# Side-chain replacements in a minibinder against a cyclophilin TM1367-like protein

The target was a cyclophilin TM1367-like domain-containing protein.

Target sequence: MGKSIRIVSKGVVVEGRLNDSKTASEIEKLIPLVGRARTWGDEIYFPIPLDREIENGKETVEKGDIGYWPPGRALCLFFGPTPISAPGEIRPAGPVSVVGEMSGDLSALKNVKDGDEVKVEFAD

Starting minibinder: DEDEDERYLKRFERFKEAFPKLLKRFEKNPKLVNPQTVDFLKDAMADMSETMPESHREEVRKFRARIIKALEKIKKRLQ

Computed backbone of the complex, before any changes:
Amino acid sequence: MGKSIRIVSKGVVVEGRLNDSKTASEIEKLIPLVGRARTWGDEIYFPIPLDREIENGKETVEKGDIGYWPPGRALCLFFGPTPISAPGEIRPAGPVSVVGEMSGDLSALKNVKDGDEVKVEFAD
Amino acid sequence: DEDEDERYLKRFERFKEAFPKLLKRFEKNPKLVNPQTVDFLKDAMADMSETMPESHREEVRKFRARIIKALEKIKKRLQ
């Protein structure tokens, strides 16, 4: 059972949970994370201070997945299709390590704009 | 120290493998990418270029210059 987290940006709060992967365990040690959002379709991402190889890489992900993209050392929040997604899929820029999932009303993440501060913190 | 160098070299190899494929997609259809994504990719290349072991920095810089030029061309098409 992984740690519960909360993703916060301006007035947007989304609940999530890290999984049991080794990459997720490393990310847990870095929380709280603070960064500046970058948007790409229905994906928000920002760099984190982690340099780790791909773990069980996924070429496509599910809505709500939290990923880690090693080339950019980026934490990625997927809440819908990216610009390179085919219909019915969510395709990252390249393979990602899935490190957790978000829950609740993910449509609120559409209000997060490029440059907005994003925090990832432990939830109660 | 040698383990740290190996990690940076593997990061560079991952870029060399994945990035040209992504650029080809963007070149064919620039509307698939926004200018902020281009800027992120440029920043990632700069970070890698500055953290690479000294013996490989020139190779990384040459690769970075090529990629940055391609990204700037794509960014112009978005406007």

Every structure and effect reported here was derived from computational prediction rather than measurement.

## 1. Pro20Ile/Ala46Glu

Pro20Ile/Ala46Glu ranked higher than the starting sequence and became the working design. Neither position, in binder helices 1 and 2 respectively, held a steady target contact before or after. Elsewhere, the binder's Asp47 switched its salt bridge from target Arg73 to Arg38, its Arg11 lost a hydrogen bond to the target's Pro71 backbone, and its Asp43 neared the like-charged target Asp114. Removing a proline may have steadied helix 1, but the two replacements were not tested separately.

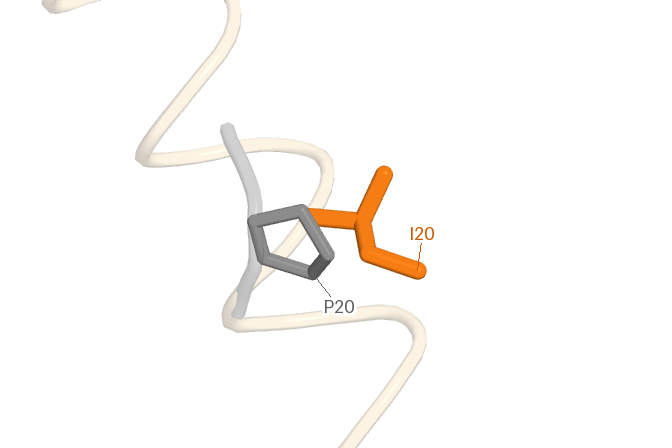
Pro20Ile, with the old side chain gray and the new one orange; target residues, blue in the close-ups, are too distant to appear. The close-ups each come from a single predicted structure, whose polar contacts are dashed; the text goes by what most predictions agree on, which may be fewer bonds.

## 2. Arg7Thr

Arg7Thr left predicted binding essentially unchanged and was not kept. In helix 1, arginine had rested against target Asp51, which the shorter threonine only grazed. Binder Phe26 also lost contact with target Ile84. Neither contact appeared essential.

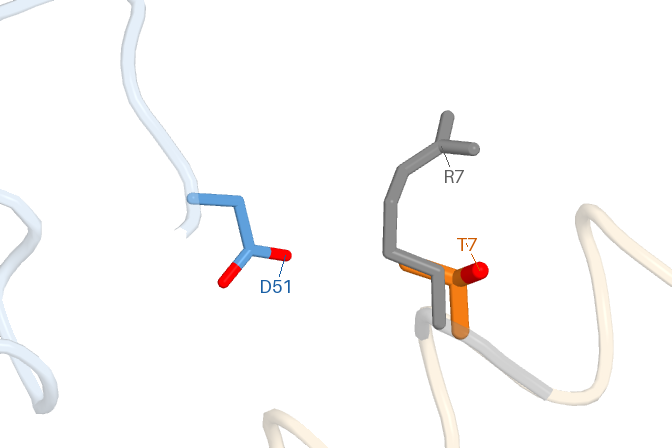
Arg7Thr beside target Asp51.

## 3. Lys10Arg

Lys10Arg ranked level with the working design, which stayed in place. The helix 1 lysine had only brushed target Glu53, and arginine kept the charge without finding a steady partner. Binder Asp43 gained a hydrogen bond to target Tyr45, while binder Phe26 left target Ile84, with no evident net effect.

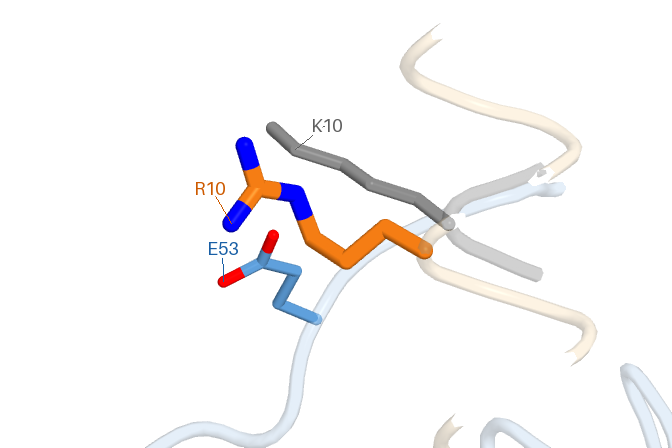
Lys10Arg near target Glu53.

## 4. Leu22Glu/Phe40Asp

Predicted binding was sharply reduced by Leu22Glu/Phe40Asp, and the variant was discarded. Leu22 in helix 1 had packed against target Ala93, and Phe40 in helix 2 against target Trp40, Tyr45, Trp69 and Ala93. The variant could not be placed confidently on the target. Desolvating carboxylates against this largely nonpolar surface would probably be costly, although the share of each replacement was unresolved.

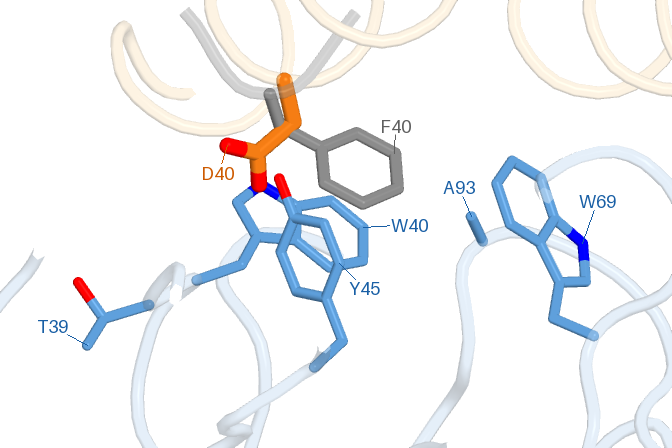
Phe40Asp, overlaid on the earlier design's pose, with target Trp40, Tyr45, Trp69 and Ala93.

## 5. Arg11Lys/Thr37Lys

Arg11Lys/Thr37Lys ranked far lower and was dropped. Arg11 in helix 1 had lain against target Arg73 despite their like charges, and Thr37 in helix 2 had hydrogen-bonded to target Trp40. No reliable pose emerged. Lysine lacks arginine's flat guanidinium group and is much longer than threonine, so either replacement could have disturbed the fit.

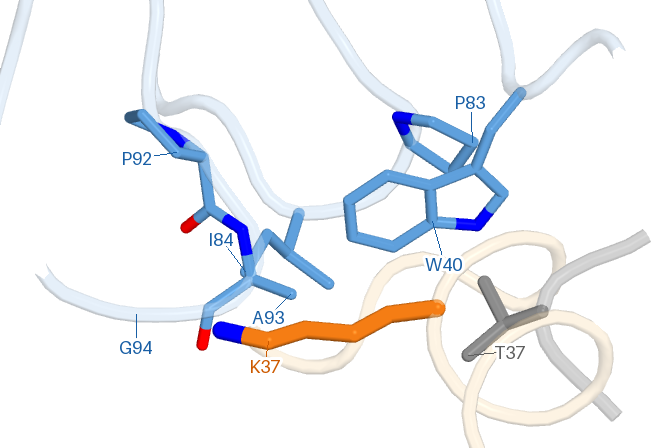
Thr37Lys, superimposed on the earlier design's pose, near target Trp40, Pro83, Ile84 and Ala93.

## 6. Phe40Ala

On its own, Phe40Ala greatly underperformed the working design in silico and was rejected. Alanine removed the ring that had contacted target Trp40, Tyr45, Trp69 and Ala93, and the binder's placement became uncertain. Because no charge was introduced, the loss suggested that this aromatic patch needed a large hydrophobic partner.

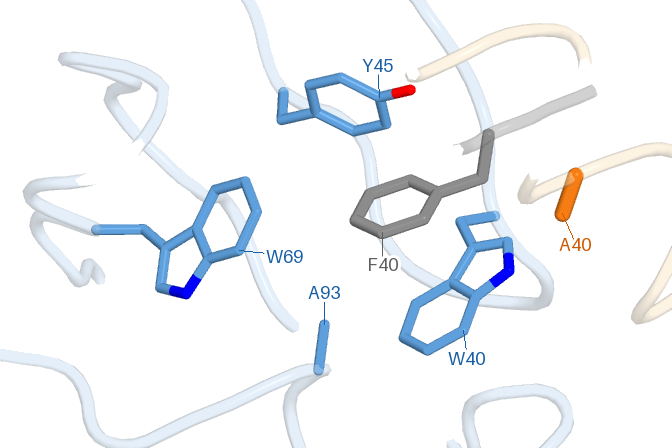
Phe40Ala among target Trp40, Tyr45, Trp69 and Ala93.

## 7. Phe19Arg

With Phe19Arg, predicted binding fell steeply, so phenylalanine was retained. Its ring had packed from helix 1 against target Trp69, whereas the arginine variant had no well-defined pose. A flexible, charged side chain was probably a poor substitute beside the indole and may also have loosened the binder's own packing.

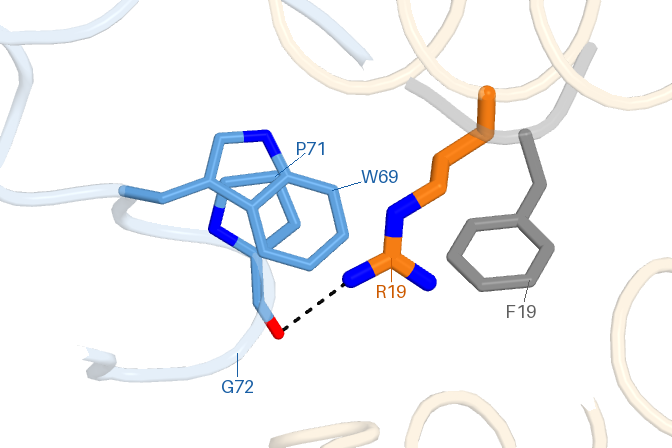
Phe19Arg beside target Trp69, Pro71 and Gly72.

## 8. Gln36Asn/Phe40Asn

Gln36Asn/Phe40Asn ranked far below the working design and was set aside. Gln36 in helix 2 had made only glancing contact with target Trp40, Gly41 and Pro83, while Phe40 had occupied the aromatic patch. The variant again gave no dependable pose. In light of Phe40Ala, losing the ring could have sufficed, but the effect of shortening Gln36 remained unknown.

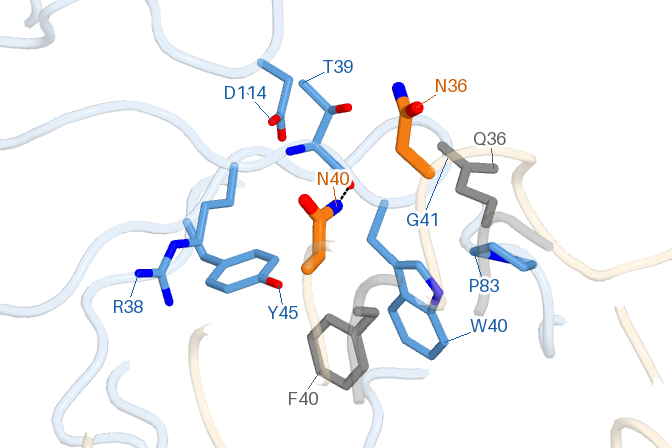
Gln36Asn/Phe40Asn with target residues including Thr39, Trp40, Gly41, Tyr45 and Pro83.

## 9. Gln36Phe/Asp43His

Gln36Phe/Asp43His, both in helix 2, reduced predicted binding and was not adopted. Phe36 merely skimmed target Thr39 and Trp40, so its bulk added little packing. His43 kept the aspartate's contact with target Arg38, added a hydrogen bond to it and removed the like-charge pairing with target Asp114. However, binder Asp47 lost its salt bridge to Arg38. Less negative charge facing that arginine may have mattered, though neither replacement was isolated.

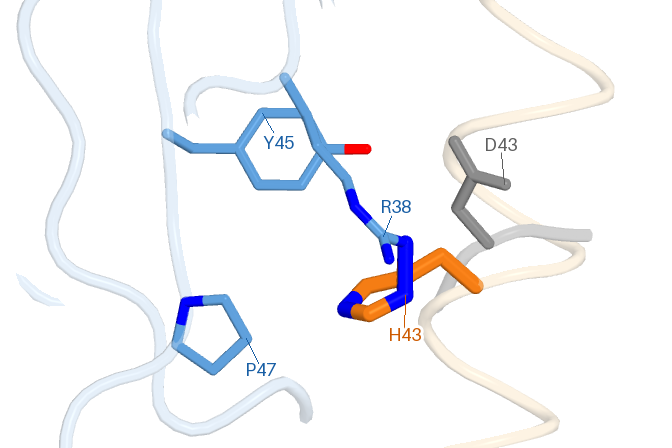
Asp43His with target Arg38, Tyr45 and Pro47.

## 10. Arg7Ser/Phe15Leu

Arg7Ser/Phe15Leu performed about as well as the working design in silico and did not displace it. In helix 1, Ser7 hydrogen-bonded to target Asp51, where arginine had packed, and Leu15 preserved the phenylalanine's contact with target Pro71. An aliphatic side chain thus seemed adequate against the proline ring. The bridge between binder Asp47 and target Arg38 vanished here too, without an overall penalty.

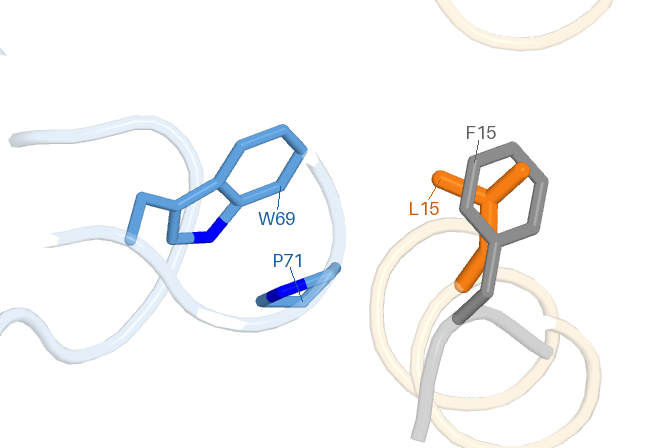
Phe15Leu near target Trp69 and Pro71.

## 11. Lys10Asn/Thr37Tyr

Lys10Asn/Thr37Tyr ranked lower and was not carried forward. Lys10 had hardly reached target Glu53, whereas Thr37 had hydrogen-bonded to target Trp40, and the variant's pose was uncertain. Tyrosine, like lysine earlier, may have been too large for position 37, but both were tested only alongside a second replacement.

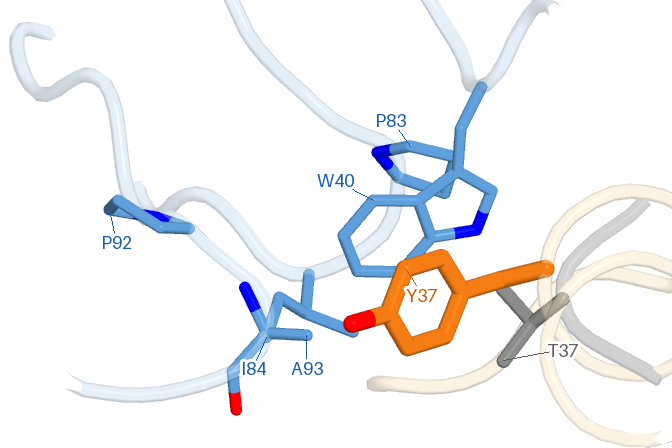
Thr37Tyr, laid over the earlier design's pose, near target Trp40, Pro83, Ile84 and Ala93.

## 12. Leu32Val

Leu32Val greatly improved predicted binding, and this variant became the working design. In the loop between binder helices 1 and 2, leucine had sat loosely by target Pro83 and Ile84, whereas valine packed against Ile84. Binder Gln36 gained hydrogen bonds to the side chain and backbone of target Thr39, and binder Arg11 took over from Arg14 in bridging to target Asp51. Binder Asp43 moved away from target Asp114, and binder Asp47 lost its bridge to target Arg38. The compact, branched side chain may have let the whole binder seat more snugly.

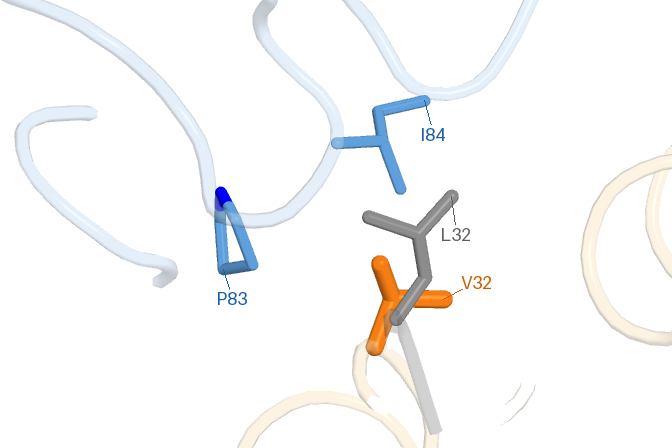
Leu32Val beside target Pro83 and Ile84.

## 13. Arg11Ile

Arg11Ile ranked far below the new working design and was rejected. Isoleucine still touched target Asp51 and Arg73 and removed the like-charge pairing with the latter, but it could not form the salt bridge to Asp51. Binder Arg14 bridged to Asp51 instead and gave up packing on target Glu53. Binder Phe15 and Gln36 also lost their packing against target Pro71 and Thr39, respectively. Arg11 therefore appeared to help position the binder.

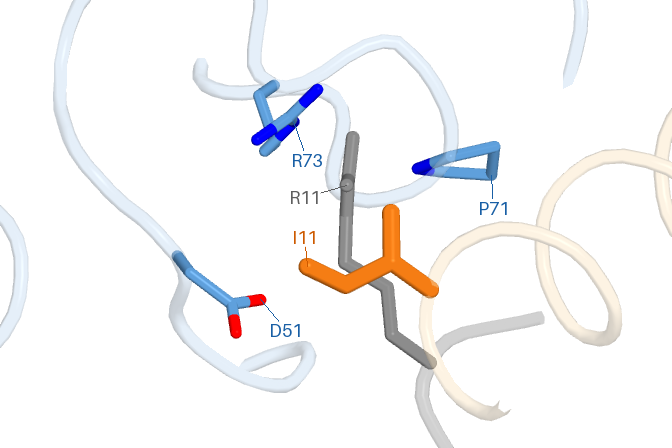
Arg11Ile with target Asp51, Pro71 and Arg73.

## 14. Pro35Glu

A large drop in predicted binding followed Pro35Glu, so proline stayed. Neither residue contacted the target steadily, yet the adjacent binder Gln36 lost both its hydrogen bonds and its packing with target Thr39. Proline's rigidity at the start of helix 2 plausibly held Gln36 in position.

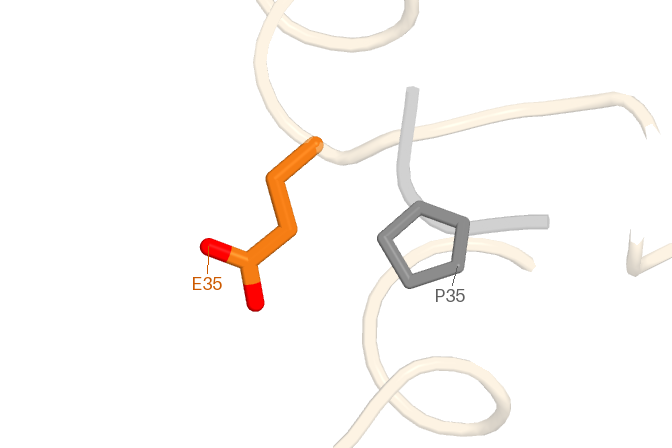
Pro35Glu, with no target residue close enough to be drawn.

## 15. Asp47Leu

Asp47Leu underperformed by a wide margin in silico and was discarded. In the working design, this helix 2 aspartate formed a salt bridge with target Arg73. Leucine instead packed against target Pro47 and Gly72, and binder Asp43 lost its packing on target Tyr45. The added nonpolar contact apparently did not compensate for the lost ion pair.

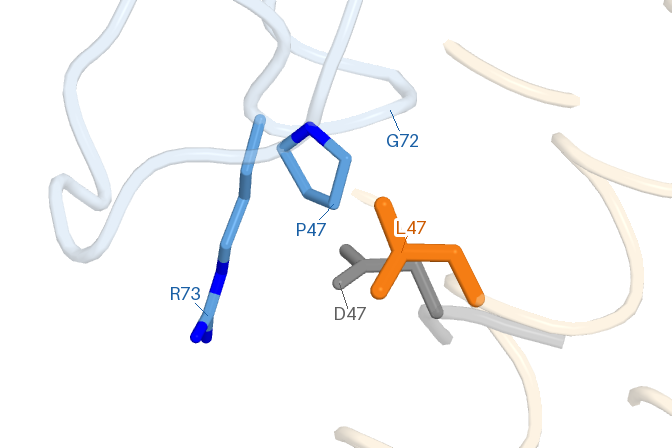
Asp47Leu with target Pro47, Gly72 and Arg73.

## 16. Met48Thr

Met48Thr ranked much lower and was not retained. Neither side chain at this helix 2 position had a steady target contact. Binder Val32 gained contact with target Pro83 and binder Asp43 lost packing on target Tyr45, small shifts that did not readily explain the result. The shorter, β-branched threonine may have weakened the helix or the binder's core.

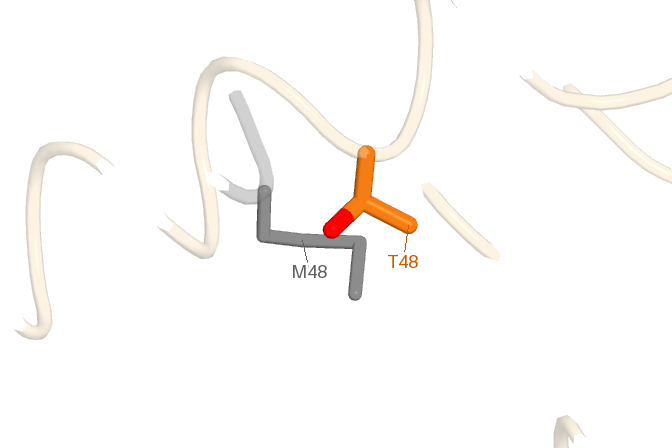
Met48Thr, with no target residue near enough to be shown.

## Final design and target preferences

The best design was variant 12, carrying Pro20Ile/Leu32Val/Ala46Glu. It ranked far higher than the starting design, and its interface was predicted with confidence.

Final sequence: DEDEDERYLKRFERFKEAFIKLLKRFEKNPKVVNPQTVDFLKDAMEDMSETMPESHREEVRKFRARIIKALEKIKKRLQ

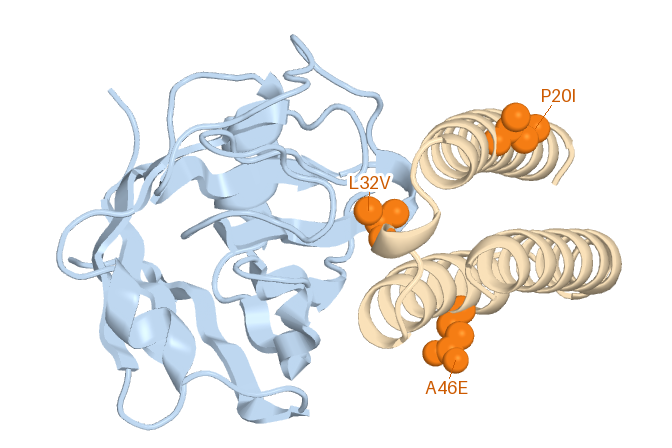
The final complex, with the target pale blue, the binder pale orange and the side chains that differ from the start as orange spheres.

The predictions favored aromatic residues at the center of the interface: binder Phe40 against target Trp40, Tyr45, Trp69 and Ala93, and binder Phe19, which had packed on target Trp69. Beside them, a compact valine at binder position 32 suited target Ile84, while Gln36 and Thr37 hydrogen-bonded to target Thr39 and Trp40. Complementary charges flanked this center, with binder Arg11 facing target Asp51 and binder Asp47 facing target Arg73. Binder Asp43 also paired with target Arg38, although its contribution was not isolated.

Binder positions 7, 10 and 15 tolerated some change. The predictions disfavored small or polar residues at position 40, arginine at 19, nonpolar replacements at 11 and 47 and, less certainly, large side chains at 37. They also favored keeping binder Pro35 and Met48, which seemed to support the interface without steadily touching the target.